Target, abasic site processing protein from the Bacteroidota/Chlorobiota group (possibly one domain of it): MCGRFTITADKVDFILKRFQAELAPDFRDYKPRYNAAPAQFVPGIVSKEDGKRYLTNVFWGLTPPWAEKEGSKFSTQINIRDDTVARNKFFRALLLRNRCVFVADGFYEWQAPKESGKKPLPKGVRKTPHRIFLKDNEIFPLAGLWRMKEEGKKSILTGAIITTGPNELLKPIHNRMPVILDDKALKEWLDPAYEDFDKLKAYLRPFPESKMKAQVVSTAVNNARIDSPELIRPV
Starting binder, a 78-residue minibinder: LEKFMKTFEELMEIYIRALRNGQTKKAKALGKTMTALFKNAQDNVPEDGRDELFDFEAKQVEKLLKVREEVEELRKAQ

Backbone model:
Amino acid sequence: MCGRFTITADKVDFILKRFQAELAPDFRDYKPRYNAAPAQFVPGIVSKEDGKRYLTNVFWGLTPPWAEKEGSKFSTQINIRDDTVARNKFFRALLLRNRCVFVADGFYEWQAPKESGKKPLPKGVRKTPHRIFLKDNEIFPLAGLWRMKEEGKKSILTGAIITTGPNELLKPIHNRMPVILDDKALKEWLDPAYEDFDKLKAYLRPFPESKMKAQVVSTAVNNARIDSPELIRPV
Amino acid sequence: LEKFMKTFEELMEIYIRALRNGQTKKAKALGKTMTALFKNAQDNVPEDGRDELFDFEAKQVEKLLKVREEVEELRKAQ
Repeated sequence: MCGRFTITADKVDFILKRFQAELAPDFRDYKPRYNAAPAQFVPGIVSKEDGKRYLTNVFWGLTPPWAEKEGSKFSTQINIRDDTVARNKFFRALLLRNRCVFVADGFYEWQAPKESGKKPLPKGVRKTPHRIFLKDNEIFPLAGLWRMKEEGKKSILTGAIITTGPNELLKPIHNRMPVILDDKALKEWLDPAYEDFDKLKAYLRPFPESKMKAQVVSTAVNNARIDSPELIRPV
Repeated sequence: LEKFMKTFEELMEIYIRALRNGQTKKAKALGKTMTALFKNAQDNVPEDGRDELFDFEAKQVEKLLKVREEVEELRKAQ
């Protein structure tokens, strides 16, 4: 699963320029994130019917419509597998109408020891955290789906990151990776009028490993309460 | 983790039955219990168990989504 990422740009303007986006009216105080985690508000981009892209706060935890009414928040999703999107009617509908991106410049994955064929790992054996990012340190979009959650009088934009199988860089580290969109895919992904399901589904693929790097980082990242620049330094 | 998954699956069967029978109060109460159990599992799972828990969650959600489609179709037939 993809459960941690970074967006470390010093200024929100870099994000707005990268995606040709505007600030949503309710967007609050941007700050760099070195350890973004589930059940937090994180920066994401959605398109509105005016054709414009908006940087907004996304609650990382997509909540199905029945979860509020039936008390079933256990059905909240932080990741959605590419194959689940393809075969499930609820997620297929979101793929057609409710696309977003999460804004990142890196993500974390934990590498099991080389004897990882023996699961579960012994108690006390730690996995090695890696930060994975683009070679040019570019900000990149993580493909996501969103849904509005009504909670009393509040409306919350909830979202989940789409995952796919690993590329050759990720294979020794983890068996899944988030879907990163290139600029061609991003254009159609954020176009609210774009409805070609087969093309949208085809964008749910591993990003080219030749453009990416992975670096071992401090196990301090394991504590989701730590959010400091030291987390992205290689060890 | 195995004990949690077995318990959760048993609760899921009861939850699904409540949904099919229109037992809204029972389903809501059970769903809150299942949510608390799942959150506790998420908070306490070791790093090497996170992917297994996630795969389990994905399977349980798929099961629930199929039942939701069934219930929605019955509602539309009225």

The site on the target combined a loop running from G71 through Q77 with the neighbouring W66, E68, K69 and E70, the strand residues N79, R81 and W110, and further loops holding M1, R4, K119, P120, L121, R126 and K127. F74 was its most prominent nonpolar feature. Around it lay many positive charges, including R81, R87 and K89, with E70 as a negative exception.

The starting binder met this surface with three helices. F8 and M12 on the first, M34 on the second and L64 on the third all lay against the target's F74. The side chain of T35 hydrogen-bonded to the backbone of the target's G71, K73 and F74. Along the third helix, F54 covered M1 and N79, E62 paired with R87, and R68 paired with E70. Every structure and every outcome described here came from computation; nothing was measured at the bench.

Trial 1 made three swaps in the starting design, the first incumbent: F8L, R50W and E57R. F8 had rested on the target's F74, while R50 had only grazed M1 and E57 had lightly touched F74, T76 and Q77. The triple variant ranked worse, and the starting design remained the incumbent. None of the three new side chains was placed with confidence, so their contacts could not be read. Replacing the negative E57 with a positive residue may have suited this largely positive surface poorly, but the trial could not separate the three swaps.

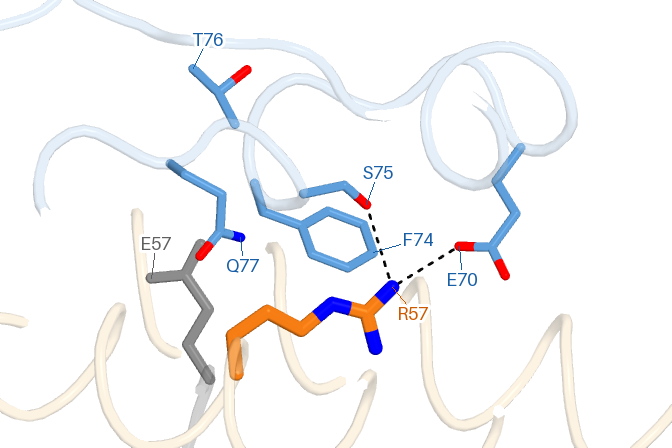
Close-up of E57R, with the old side chain in gray, the new one in orange, and the target's E70, F74, S75, T76 and Q77 in blue. These views use one predicted model apiece and draw its polar contacts as dashes; the discussion ignores those that don't recur across predictions.

Trial 2 tested G49N, near the start of the third helix. G49 had no steady contact with the target. The variant ranked better, and N49 was carried forward. The new side chain only skimmed P120 and L121, but its neighbours changed too: E47 now paired with the target's R4, and D48 with R126. Those added pairings of opposite charge probably account for more of the predicted gain than N49's own light contact.

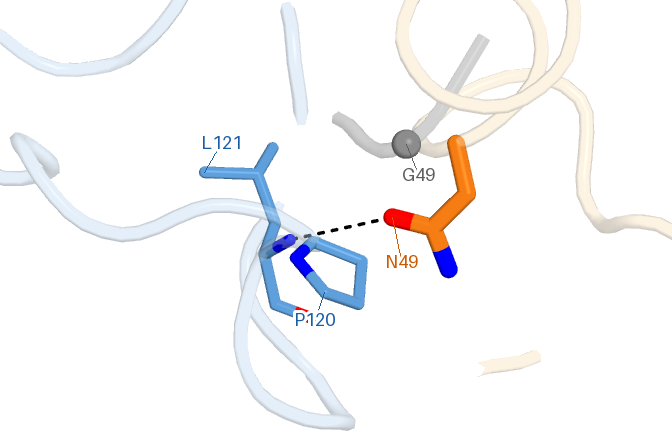
Close-up of G49N beside the target's P120 and L121.

Trial 3 tested R68Y. In the incumbent, R68 lay against the target's W66 and formed a salt bridge with E70. The swap was expected to hurt binding, and R68 was kept. The model did not settle on a position for Y68, so no replacement contacts could be named. The likeliest cause is the loss of a positive charge opposite E70, which tyrosine's neutral ring could not replace.

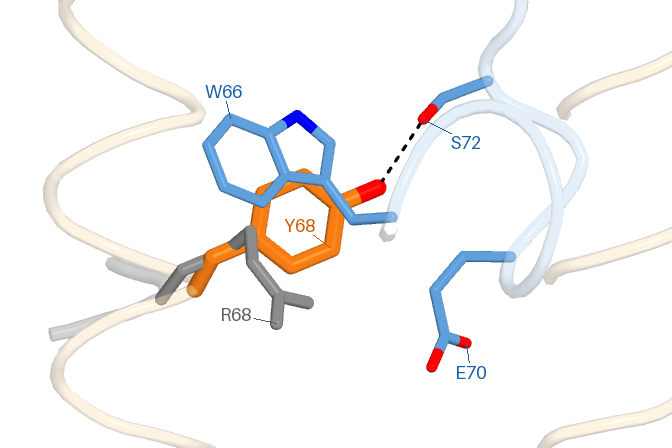
Close-up of R68Y near the target's W66, E70 and S72.

Trial 4 tested A58E on the third helix. A58 was small and made no steady contact with the target. Predicted affinity was far higher with glutamate, and E58 joined N49 in the incumbent. The new side chain lay against the target's R81. Placing a negative charge beside a positive one is the probable reason, and because this was the only swap, the large predicted gain can be credited to it.

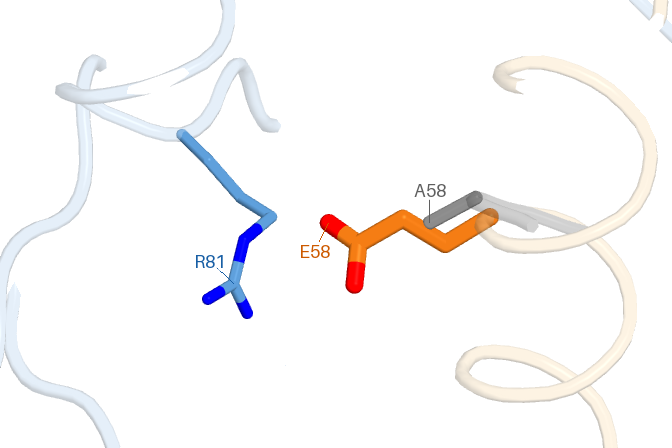
Close-up of A58E facing the target's R81.

Trial 5 tested M34A on the second helix, where M34 had covered part of the target's F74. The variant was predicted to bind more weakly, so M34 stayed. A34 made no steady contact. Nearby, K32 lost its backbone-to-backbone hydrogen bond with G71, and T35 exchanged its bond to the G71 backbone for one to S72. Alanine was probably too small to cover F74 as methionine had.

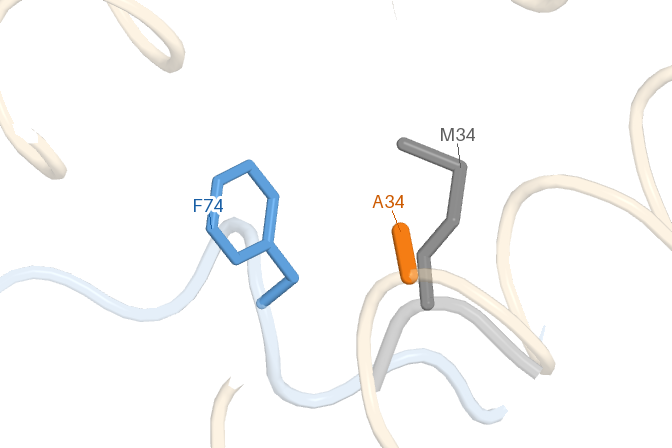
Close-up of M34A beside the target's F74.

Trial 6 combined K28Y, F54Q and V61T. K28 had lain along the target's E70, F54 had covered M1, I78 and N79, and V61 had touched S75 and Q77. Together the swaps ranked far worse, and all three were dropped. Y28 did reach K69, E70 and G71, but Q54 kept only M1 and T61 only Q77, while D51 lost its hydrogen bond to the backbone of M1. The reduced cover from the polar Q54 may have contributed, though the trial could not apportion the loss.

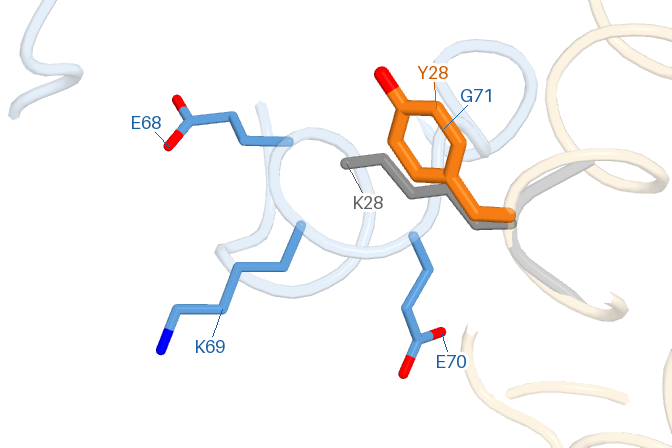
Close-up of K28Y near the target's E68, K69, E70 and G71.

Trial 7 took position 54 alone, with F54L. The phenylalanine had rested on the target's M1, I78 and N79. Leucine was predicted to bind much more weakly, and F54 was retained. L54 merely brushed M1, P38 and I78. E47 also lost its salt bridge with R4, and D48 its hydrogen bond to the backbone of K127. Leucine is nonpolar too, so greasiness alone did not seem to be enough; the larger aromatic ring probably mattered.

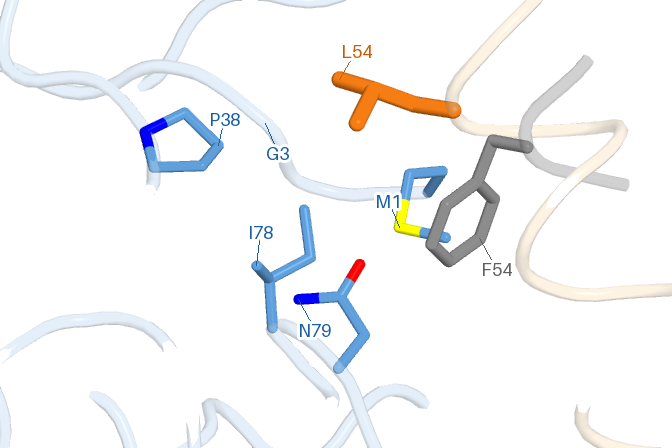
Close-up of F54L with the target's M1, G3, P38, I78 and N79.

Trial 8 combined K32E, F38L and E62D. K32 had bonded to G71 through its backbone, F38 had lain on F74, and E62 had paired with R87. The trio ranked better, and all three swaps were carried forward. Each listed contact survived: E32 kept the backbone bond, L38 still covered F74, and D62 still paired with R87. Y15 now touched F74 and E47 touched W110, while V61 lost Q77 and L65 lost F91. These contacts do not show which swap helped.

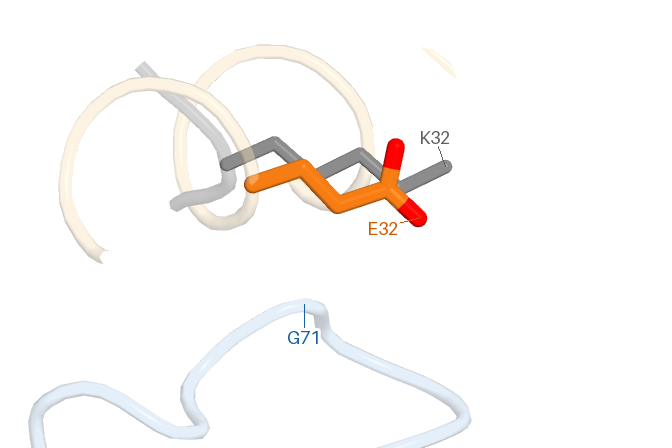
Close-up of K32E beside the target's G71.

Trial 9 tested L65M, on the third helix. L65 had lain against the target's W66. The two versions ranked about level, so the incumbent kept its leucine. M65 held on to W66 and added F90 and F91, but D48 lost its salt bridge with R126. Leucine and methionine are both nonpolar and similar in bulk, which probably explains why the exchange made so little predicted difference.

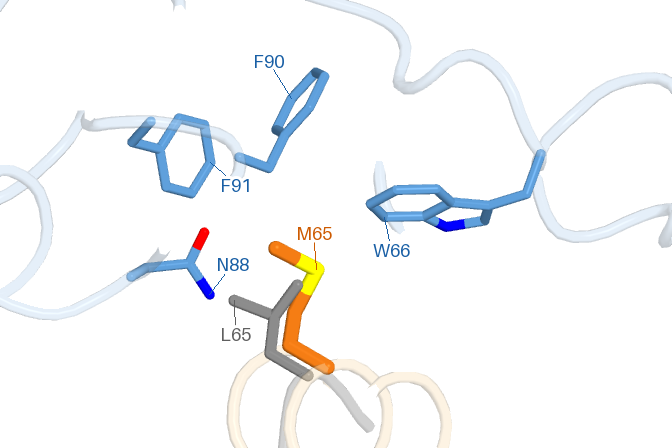
Close-up of L65M near the target's W66, N88, F90 and F91.

Trial 10 returned to position 68 with R68P. The arginine still lay on the target's W66 and paired with E70. Proline ranked far worse, and R68 stayed. P68 had no reliable placement, so its contacts remained unknown. As with R68Y, the positive charge opposite E70 was gone; proline also tends to disrupt helices, which may explain the larger predicted penalty.

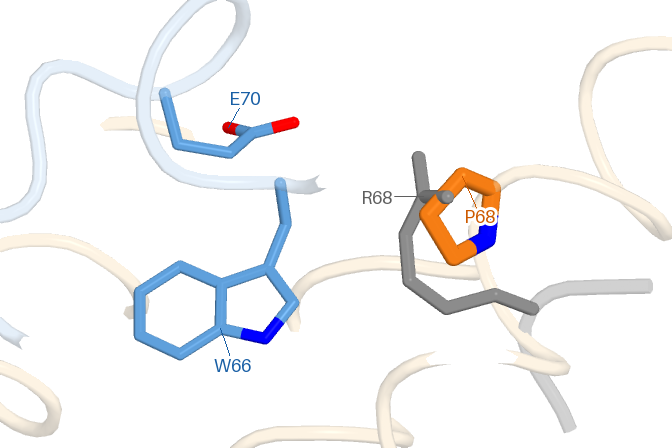
Close-up of R68P near the target's W66 and E70.

Trial 11 tested D55E. D55 had made only slight contact with the target's K119. The swap left the predicted ranking essentially unchanged, and D55 was kept. E55 lightly touched N175 instead, and E52 no longer lay against K119. Aspartate and glutamate carry the same charge, and neither engaged the target firmly here, so a small effect is unsurprising.

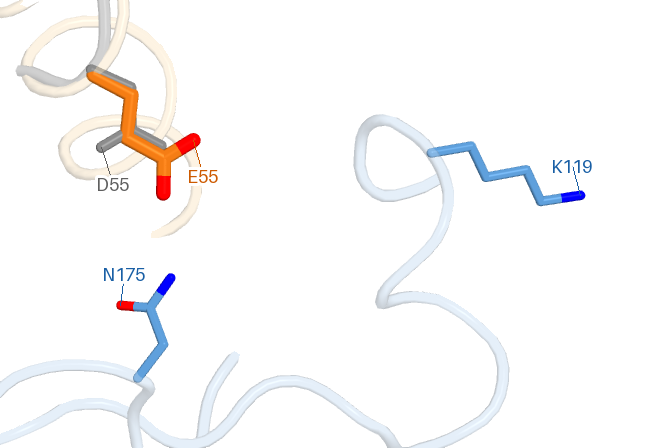
Close-up of D55E with the target's K119 and N175.

Trial 12 combined R50Y, E52Q and F54Y. R50 had lain on M1 with its positive charge close to that of the target's R4, E52 had rested on K119 and P120, and F54 had covered M1, I78 and N79. The combination was expected to hurt badly, and the incumbent was unchanged. Y50 only grazed M1, Q52 had no steady contact, and Y54 kept M1 and I78 but not N79. The salt bridges from E47 to R4 and from D48 to R126 also disappeared. Losing negative charge at 52, beside K119, may have played a part, but the swaps were not separated.

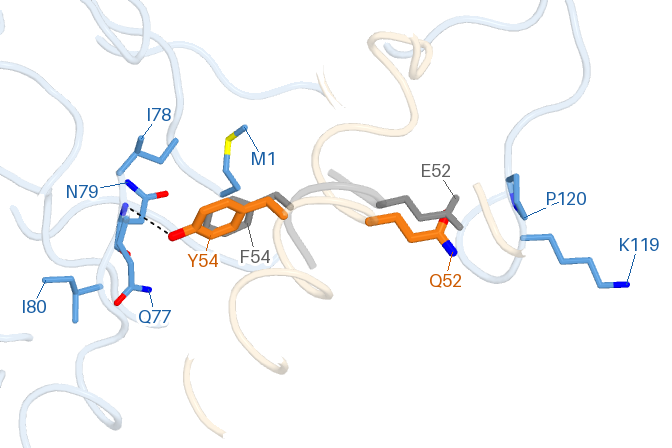
Close-up of F54Y and E52Q among the target's M1, Q77, I78, N79, I80, K119 and P120.

Trial 13 tested F54N by itself, against the same F54 contacts with M1, I78 and N79. It ranked worse, and the phenylalanine held its place. N54 stayed on M1 alone. N49 now rested on P120, D51 on H174 and V61 on Q77, but D51 lost its hydrogen bond to the backbone of M1. A small polar side chain probably could not replace the broad nonpolar cover of phenylalanine.

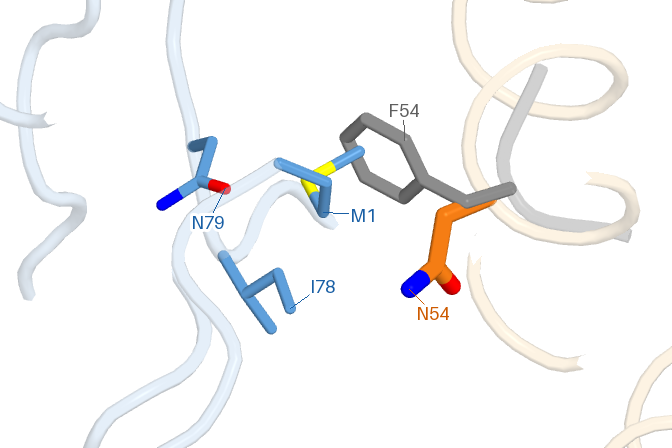
Close-up of F54N with the target's M1, I78 and N79.

Trial 14 combined N49G, F54Q and E58A, the first and last of which restored starting residues. N49 had skimmed P120 and L121, F54 had covered M1, I78 and N79, and E58 had lain against R81. Predicted affinity was far lower, and none of the swaps was adopted. All three new side chains lacked a dependable position. Removing the negative charge beside R81 is a likely contributor, given the result of A58E alone, but the shares of the three remain unknown.

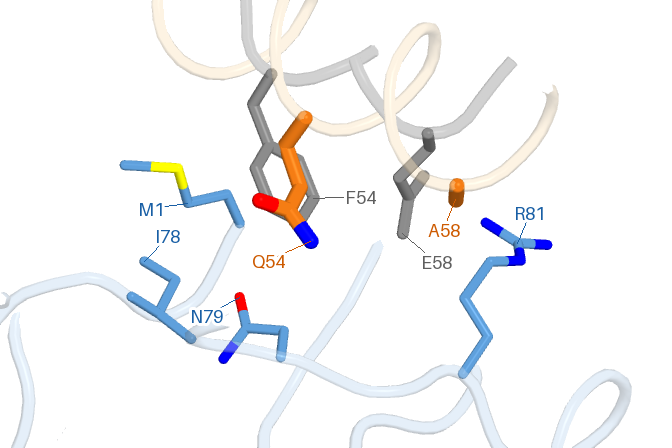
Close-up of F54Q and E58A with the target's M1, I78, N79 and R81.

Trial 15 tested F8L alone, on the first helix, where F8 had lain against the target's F74. The variant ranked far worse, so F8 stayed. L8 still touched F74, yet Y15 lost its own contact with F74 and E32 lost its backbone bond with G71. The missing aromatic ring is a plausible cause, since one nonpolar residue had simply replaced another.

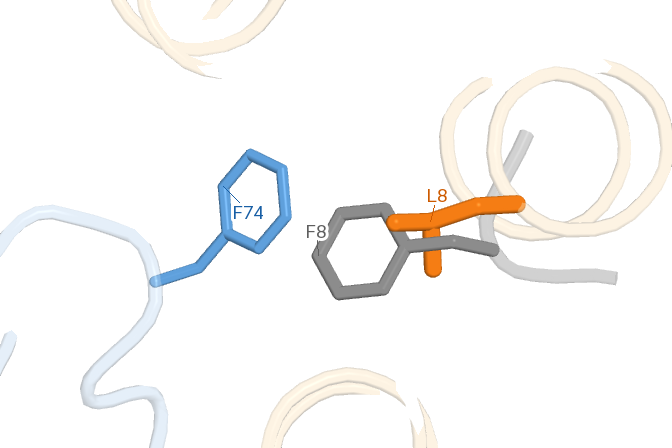
Close-up of F8L beside the target's F74.

Trial 16 tested L38V on the second helix. L38 had also rested on F74. No real difference was predicted, and L38 was kept. V38 maintained the contact. Both side chains are nonpolar, and the modest loss of size was apparently tolerated here.

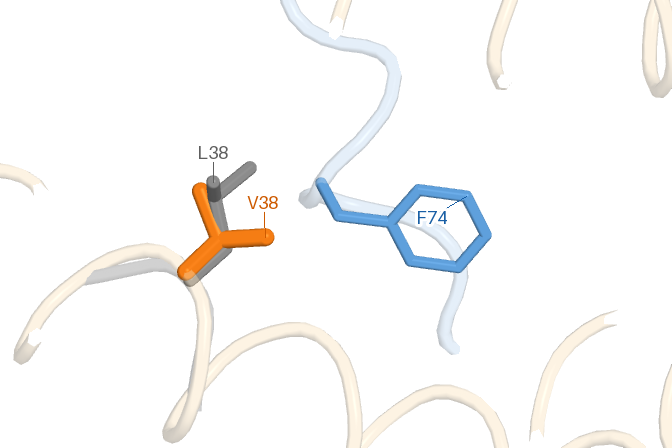
Close-up of L38V beside the target's F74.

Trial 17 combined R50M, D51L and L64V. R50 had lain on M1 near R4, D51 had hydrogen-bonded to the backbone of M1 and paired with K127, and L64 had covered F74. The triple variant was predicted to bind far more weakly, and it was set aside. None of the new side chains was confidently positioned. Losing D51's negative charge opposite K127 may have hurt, but the combination leaves that unproven.

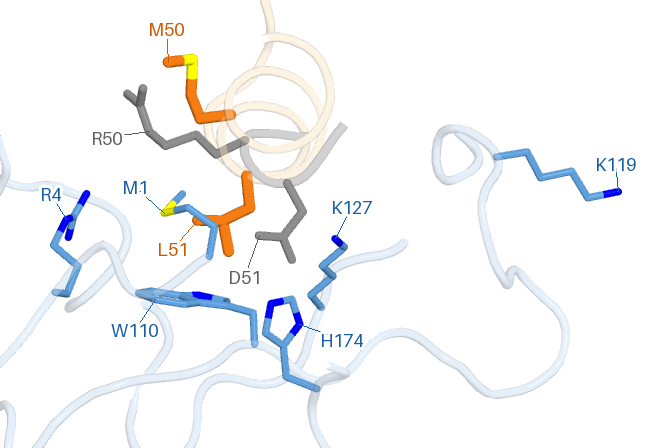
Close-up of D51L and R50M near the target's M1, R4, W110, K119, K127 and H174.

The incumbent after trial 17 was therefore the overall best: the starting design plus G49N, A58E, K32E, F38L and E62D. It ranked far better than the start, and its modelled interface was a confident one.

Final binder: LEKFMKTFEELMEIYIRALRNGQTKKAKALGETMTALLKNAQDNVPEDNRDELFDFEEKQVDKLLKVREEVEELRKAQ

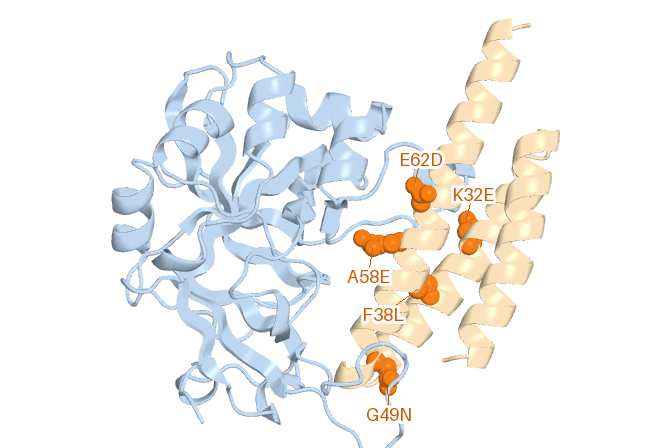
The whole final complex, with the target in pale blue, the binder in pale orange, and the side chains that differ from the start as orange spheres.

Taken together, the predictions favor a binder that covers the target's F74 with nonpolar side chains and sets opposite charges against the surrounding rim. F8 looked most demanding: leucine alone was predicted to cost a great deal despite still touching F74. M34 needed more bulk than alanine offered. Position 38 was more forgiving, accepting valine with little predicted change, and position 65 likewise accepted methionine against W66.

At 54, the predictions favor phenylalanine over M1, I78 and N79. Leucine and asparagine each lost ground alone; glutamine and tyrosine appeared only in losing combinations, so their separate effects remain uncertain.

For charge, the clearest lesson is a glutamate at 58 beside R81. Acids at 47, 48, 51 and 62 also faced positive target residues, though their individual value was not isolated. Position 68 favors arginine, which answers E70 and lies on W66; tyrosine and proline were both predicted to be worse. Asparagine is favored over glycine at 49. The benefit of K32E, F38L and E62D belongs to the set, and the best residue at 50 remains unsettled. What to avoid, on these predictions, is trimming the cover over F74 at 8 or 34, shrinking the ring at 54, or removing the charges at 58 and 68.